The target is an integral membrane protein from Hypocreaceae.

Target sequence: MSSKSTIPKSLIPALSTSLNVGMALGAWITVLPFANPAYPGPAVAIWFRDFFKPGFIGITSLSAVTIASGIRAAWLRQSSSALPPPPSGSGSGSSSAEQGHQEAKAKKASRWAIAGLVFTLVHFGFGNSVLAIMDKNLSAPELAQGQMAGWIQLHTVRTLTTDVPAWLCFVAALLTEL

Starting binder sequence: LNLSGGELSFLFFFFLDEAYDFMMDELERYQRLRKRVEDDGDEEAKEEAEKVYRVLIILFSLF

Predicted starting complex, target first:
Amino acid sequence: MSSKSTIPKSLIPALSTSLNVGMALGAWITVLPFANPAYPGPAVAIWFRDFFKPGFIGITSLSAVTIASGIRAAWLRQSSSALPPPPSGSGSGSSSAEQGHQEAKAKKASRWAIAGLVFTLVHFGFGNSVLAIMDKNLSAPELAQGQMAGWIQLHTVRTLTTDVPAWLCFVAALLTEL
Amino acid sequence: LNLSGGELSFLFFFFLDEAYDFMMDELERYQRLRKRVEDDGDEEAKEEAEKVYRVLIILFSLF
């Protein structure tokens, strides 16, 4: 069948949240060794500052993709419900039941996408904790290894409570659309 | 208004690179202001430090 298939609206946010979770795992693996107190603290502080820049660019870029494409997925399905209803008295046919099923399916997918957006946005509620780590690395660099352990704890909590749930929500939205 | 996808990507990453440099410069300025408050009791520096801190929370929330 060479018919033009509509690409599911939740494909892009499911992919971008998958990449985001993958980057979170990579960051975890990369930072974890620097919690070892055998490393000189001032060197760890410098290293984390330099590590932070590509992480900032990467996560912000993926989050922008997730938010923009997630709004499109949630918003367009809800807006398209403004289509005229079928004429009354024809609603008992199989085409009326199929239209109702497709509308319910679209609403369910939209609810998953909205939930995914909410979890994605909650990720940005951790900014104060990230700032505190960076501030302490600059003001007390001899303790940077302890701050890396603190960052690992922060990163684990944030990833499991926001990024993973967001990813699962957008995967659920995608599977609902298929 | 005829920007290609490659030009938009370049502008976006350039903006993020500049935003990061601004973020780190403001963190250093915050630490200088805080030291001035601690050493000299400078109330003008305290007010400015609080403003800079609010901006920093927003910027570090992006990561």

All structures and effects on binding are computed rather than measured, and reflect how a structure prediction model judges the interface.

## Design 1: F13Y, L56F, L62I

In the starting binder, our first baseline, F13 rests on target I57 and L56 on target L131. Binder L62 touches target F56, and its backbone hydrogen-bonds to target T60.

Together, the replacements are predicted to weaken binding. The model cannot place the variant reliably, so contacts do not reveal which is responsible.

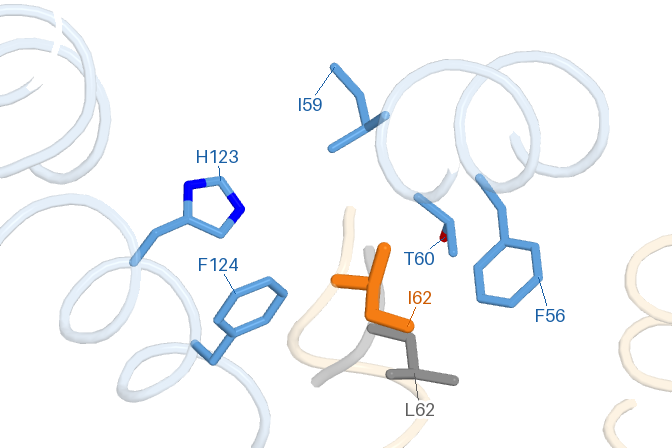
L62I, with the old side chain gray, the new one orange, and target F56, I59, T60, H123 and F124 blue. These views use one predicted model apiece and draw its polar contacts as dashes; only those that persist from model to model count as bonds in the text.

## Design 2: L56F, L59I, S61K

On the binder's second helix, L56 meets target L131, L59 grazes target F56, and S61 lies against target F124, hydrogen-bonding to its backbone.

Predicted affinity is lower, and no dependable pose emerges. L56F is a suspect because it also appears in design 1, but neither design isolates it.

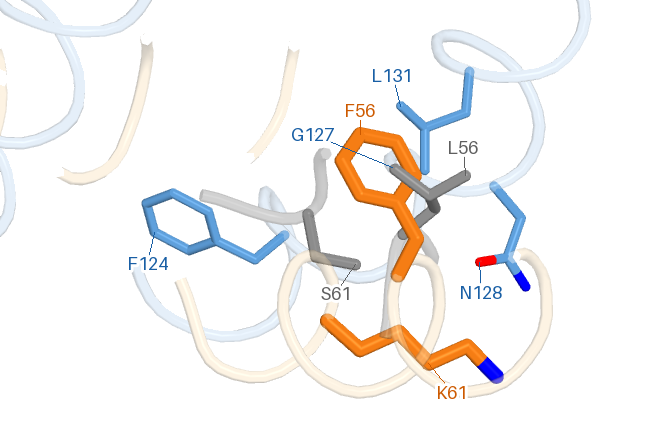
S61K and L56F beside target F124, G127, N128 and L131.

## Design 3: D17W, F60V, S61F

Binder D17 forms a salt bridge with target K53, F60 sits among target F52, V130, L131 and M134, and S61 contacts target F124.

The combination is expected to weaken binding, and its placement is uncertain. Losing a charge, a ring and a hydroxyl while adding bulk offers several possible causes.

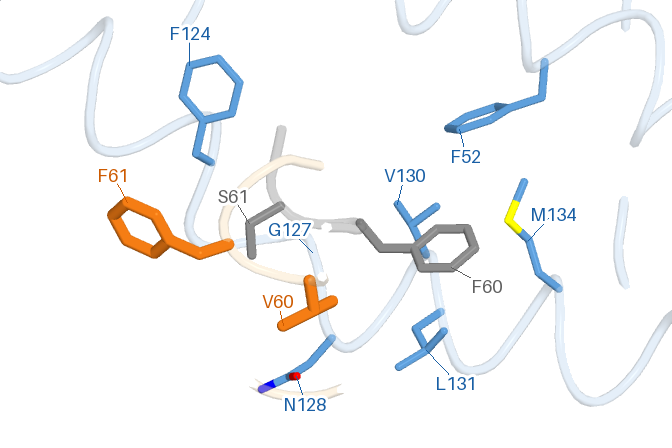
F60V and S61F near target F52, F124, V130, L131 and M134.

## Design 4: V37A

V37, on the binder's first helix, has no persistent contact with the target.

Predicted affinity is essentially unchanged, and the baseline stays. Alanine makes no lasting contact either, which probably explains the indifference.

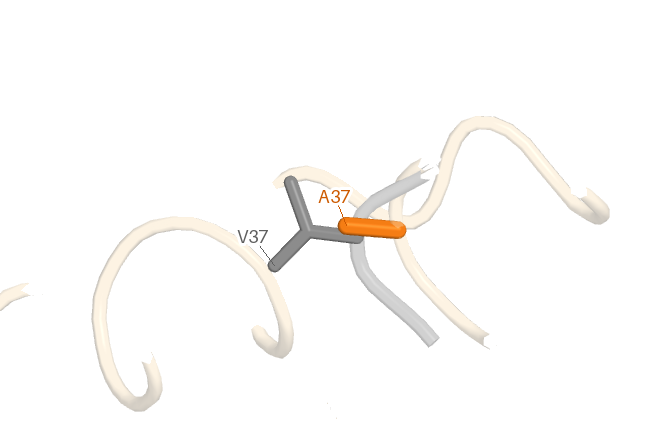
V37A, with no target residue close enough to draw.

## Design 5: Y20R, L27V, F60I

Binder Y20 lies against target F52, K53 and F56 and hydrogen-bonds to the backbone of target R49. Binder L27 touches target M134 and L138, while F60 occupies the neighboring hydrophobic patch.

Predicted affinity is much lower, with no trustworthy pose. Removing both aromatic rings and shortening the leucine plausibly strips away nonpolar packing, though the effects cannot be separated.

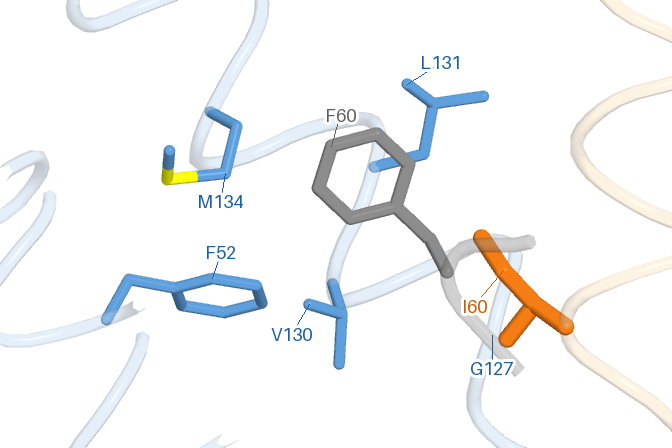
F60I, overlaid on the earlier pose, with target F52, V130, L131 and M134.

## Design 6: L56W

Binder L56, which leans on target L131, is now replaced alone.

Tryptophan is predicted to weaken binding, and the model finds no convincing arrangement. A bulky ring may not fit here, an inference consistent with both designs containing L56F.

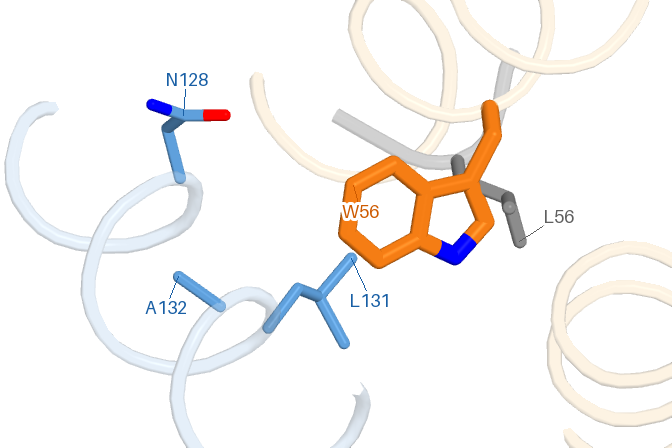
L56W next to target N128, L131 and A132.

## Design 7: D17I

This replacement removes the charge that pairs binder D17 with target K53.

Predicted affinity holds about level, so the baseline is retained. I17 only brushes target K53 and I57. Elsewhere, binder F12 reaches target A64, while Y53 loses its hydrogen bond to target N128 and S61 leaves target F124. The salt bridge appears dispensable.

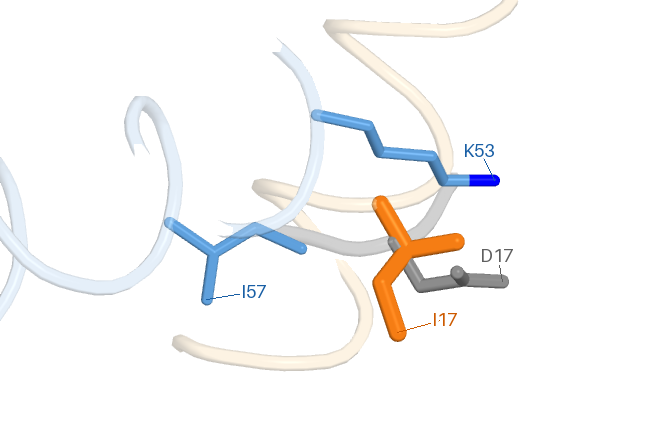
D17I with target K53 and I57.

## Design 8: F63Y

The binder's terminal F63 nestles against target F52, G55, F56 and I59, its backbone hydrogen-bonding to target H123.

Adding a hydroxyl is predicted to strengthen binding greatly, and this design becomes the baseline. Y63 keeps the same partners, and binder I57 gains target G127 and N128. Binder Q31 loses contact with target L138, and S61 its hydrogen bond to target F124. A polar tip may seat the second helix better, but the hydroxyl shows no hydrogen bond that would explain so large a gain.

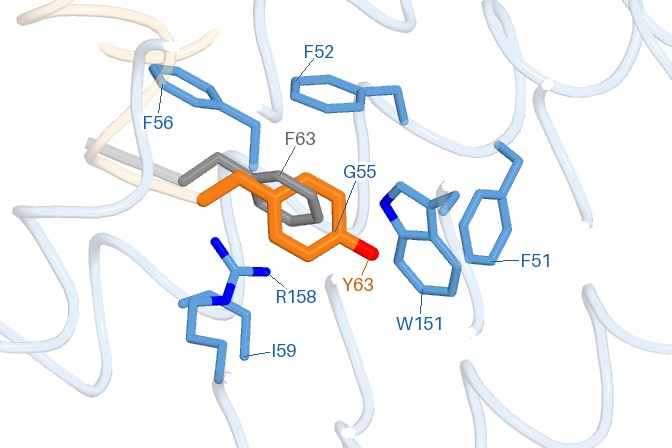
F63Y among target F51, F52, G55, F56, I59, W151 and R158.

## Design 9: F60I

Binder F60 presses its ring against target F52, V130, L131 and M134.

With isoleucine, predicted affinity is lower. I60 retains those partners and adds target G127, which binder I57 gives up. A smaller, branched side chain probably fills the patch less fully, even though it touches the same residues.

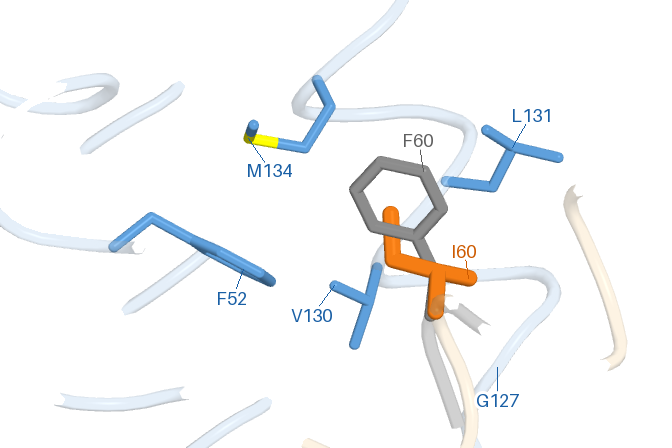
F60I facing target F52, G127, V130, L131 and M134.

## Design 10: L27I

In the baseline, binder L27 contacts target M134, D135 and L138.

The replacement makes little difference to predicted binding and is not kept. I27 trades target D135 for L131 and holds the others, suggesting that either isomer can cover this surface.

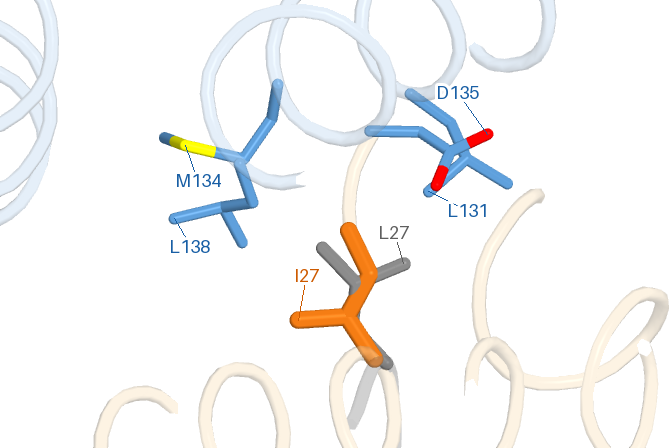
L27I alongside target L131, M134, D135 and L138.

## Design 11: L16V

Binder L16 lies across target I57 and T60.

Predicted affinity is about the same, and leucine stays. V16 keeps these contacts and also meets target F56, so a smaller nonpolar side chain seems sufficient.

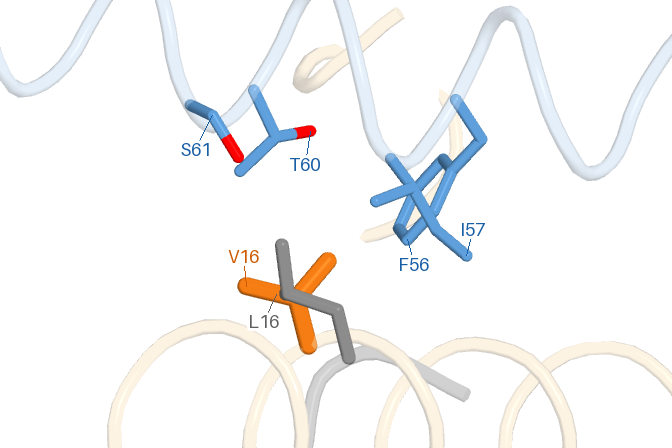
L16V with target F56, I57, T60 and S61.

## Design 12: Y63L

Binder Y63 sits against target F52, G55, F56 and I59, with its backbone bonded to target H123.

Leucine is predicted to weaken binding sharply. Of those partners only F56 remains. Binder I57 also loses target G127 and N128, and F60 loses target F52. A new salt bridge from binder E28 to target R49 apparently cannot compensate. The terminal residue likely helps position the second helix.

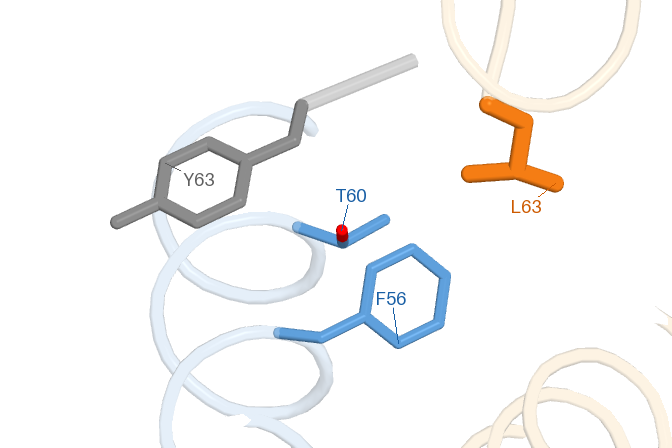
Y63L near target F56 and T60, with the old binder overlaid on the new pose.

## Design 13: Y63Q

The same tyrosine, spanning target F52 to I59, now becomes glutamine.

Predicted affinity is lower than the baseline's, though the drop is smaller than with leucine. Q63 loses target I59 but keeps F52, G55 and F56, and its backbone hydrogen-bonds to target H123 and R158. Taken together, the variants suggest that this site rewards both a polar end and a ring's broad surface.

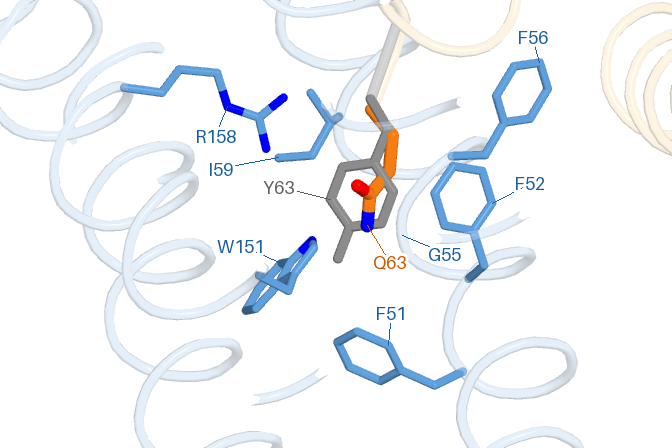
Y63Q among target F52, G55, F56, I59 and R158.

## Design 14: I57V

Binder I57 rests on target G127 and N128.

Trimming it by one carbon is predicted to strengthen binding, and V57 joins Y63 in the baseline. Its partners are unchanged, so contacts do not explain the gain. Perhaps valine lets the helix settle closer to the target's glycine.

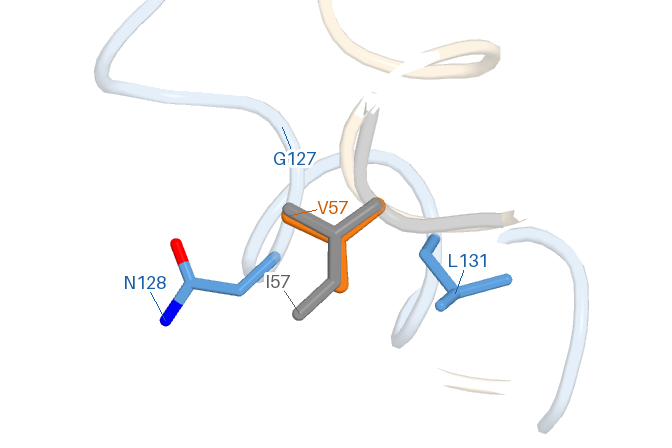
I57V opposite target G127, N128 and L131.

## Design 15: D17E

Binder D17, salt-bridged to target K53, is lengthened without changing its charge.

No clear shift in affinity is predicted, and aspartate remains. E17 touches target I57 instead, and binder D21 also loses its bridge to target K53. As in design 7, this charge pairing seems to contribute little.

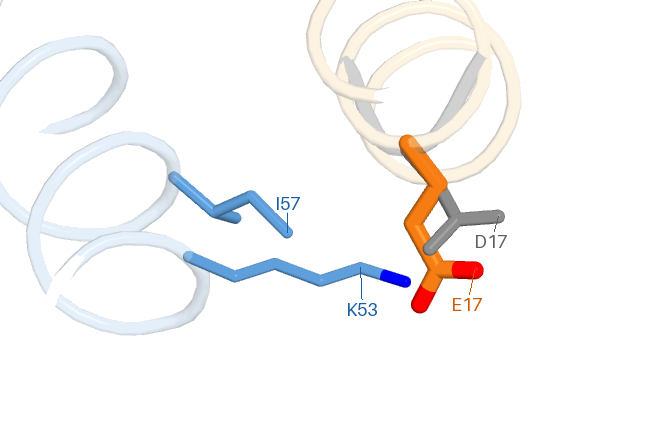
D17E beside target K53 and I57.

## Design 16: F13W, F60I, Y63F

Binder F13 touches target I57 and S61, and F60 fills the patch around target L131. Binder Y63 now contacts target F51 as well as its earlier partners.

Predicted affinity falls steeply, and the binder cannot be placed with confidence. Designs 8 and 9 make Y63F and F60I likely contributors, while the role of F13W is unknown.

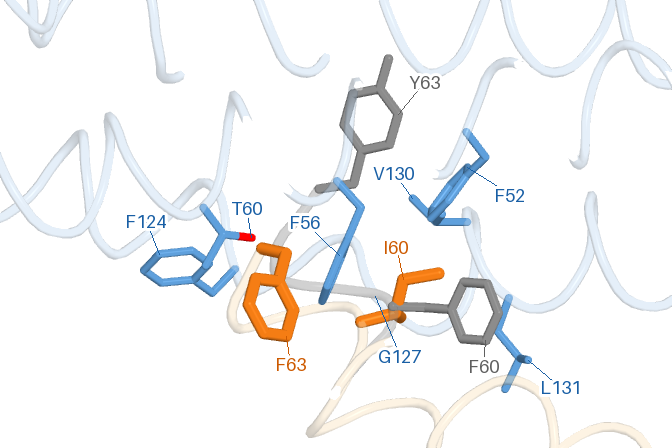
Y63F and F60I, overlaid on the earlier pose, near target F52, F56, F124 and L131.

## Design 17: L16Q

Binder L16, against target I57 and T60, is exchanged for a polar residue.

The replacement is predicted to weaken binding. Q16 hydrogen-bonds to target T60, S61 and the backbone of I57, but binder L62 loses its backbone bond to target T60, and F13 leaves target S61. The new bonds may not repay the cost of taking an amide out of water, a cost that leucine and valine avoid.

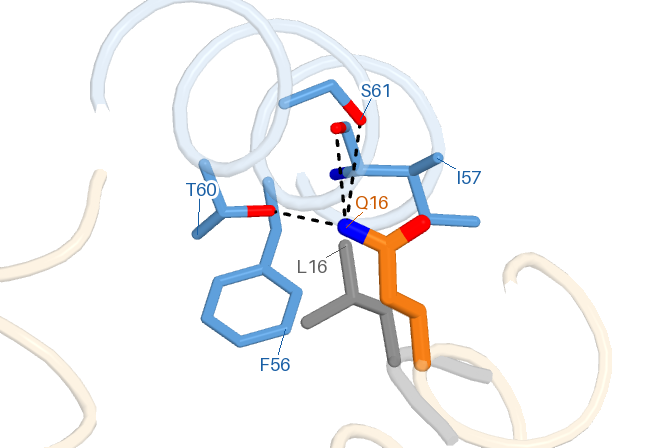
L16Q facing target F56, I57, T60 and S61.

## Design 18: L8S, F14S, Y30W

Binder L8 and F14 make no sustained contact with the target, and Y30 just skims target D135.

Predicted affinity is higher, and all three replacements enter the baseline. W30 lies against target L131 and D135, while the serines stay off the interface. Binder M23 gains target F52, and F13 loses target S61. The larger ring may extend the packing and the serines may reduce exposed hydrophobic surface, but no variant separates these effects.

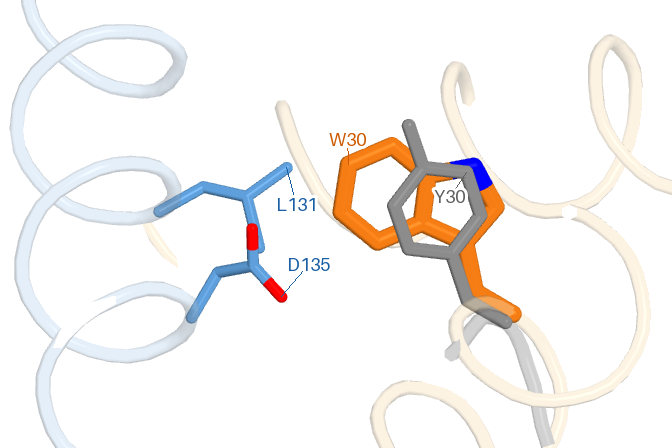
Y30W with target L131 and D135.

## What the predictions favor

Design 18 is the best overall, carrying L8S, F14S, Y30W, I57V and F63Y. Its modelled interface is confident, and its predicted affinity is far higher than the starting binder's.

Final sequence: LNLSGGESSFLFFSFLDEAYDFMMDELERWQRLRKRVEDDGDEEAKEEAEKVYRVLVILFSLY

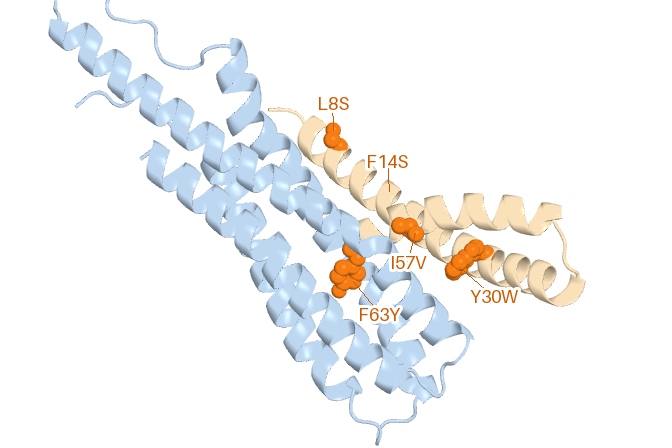
The whole final complex, with the target pale blue, the binder pale orange and side chains that differ from the start as orange spheres.

The predictions favor aromatic side chains on the target's hydrophobic surface around F52, F56, L131 and M134. The clearest preferences are tyrosine at binder position 63 and phenylalanine at 60. Binder Y20 and W30 also cover this surface, although neither is tested alone.

Around these rings, modest aliphatic residues suit the binder: valine at 57, leucine at 56, leucine or valine at 16, and leucine or isoleucine at 27. Binder Q31 and R34 make polar contacts with target D135 whose value is untested, whereas the salt bridge from position 17 appears optional.

The changes to avoid, according to the predictions, are bulky rings at 56, glutamine at 16, a smaller branched residue at 60, and loss of either the ring or the hydroxyl at 63.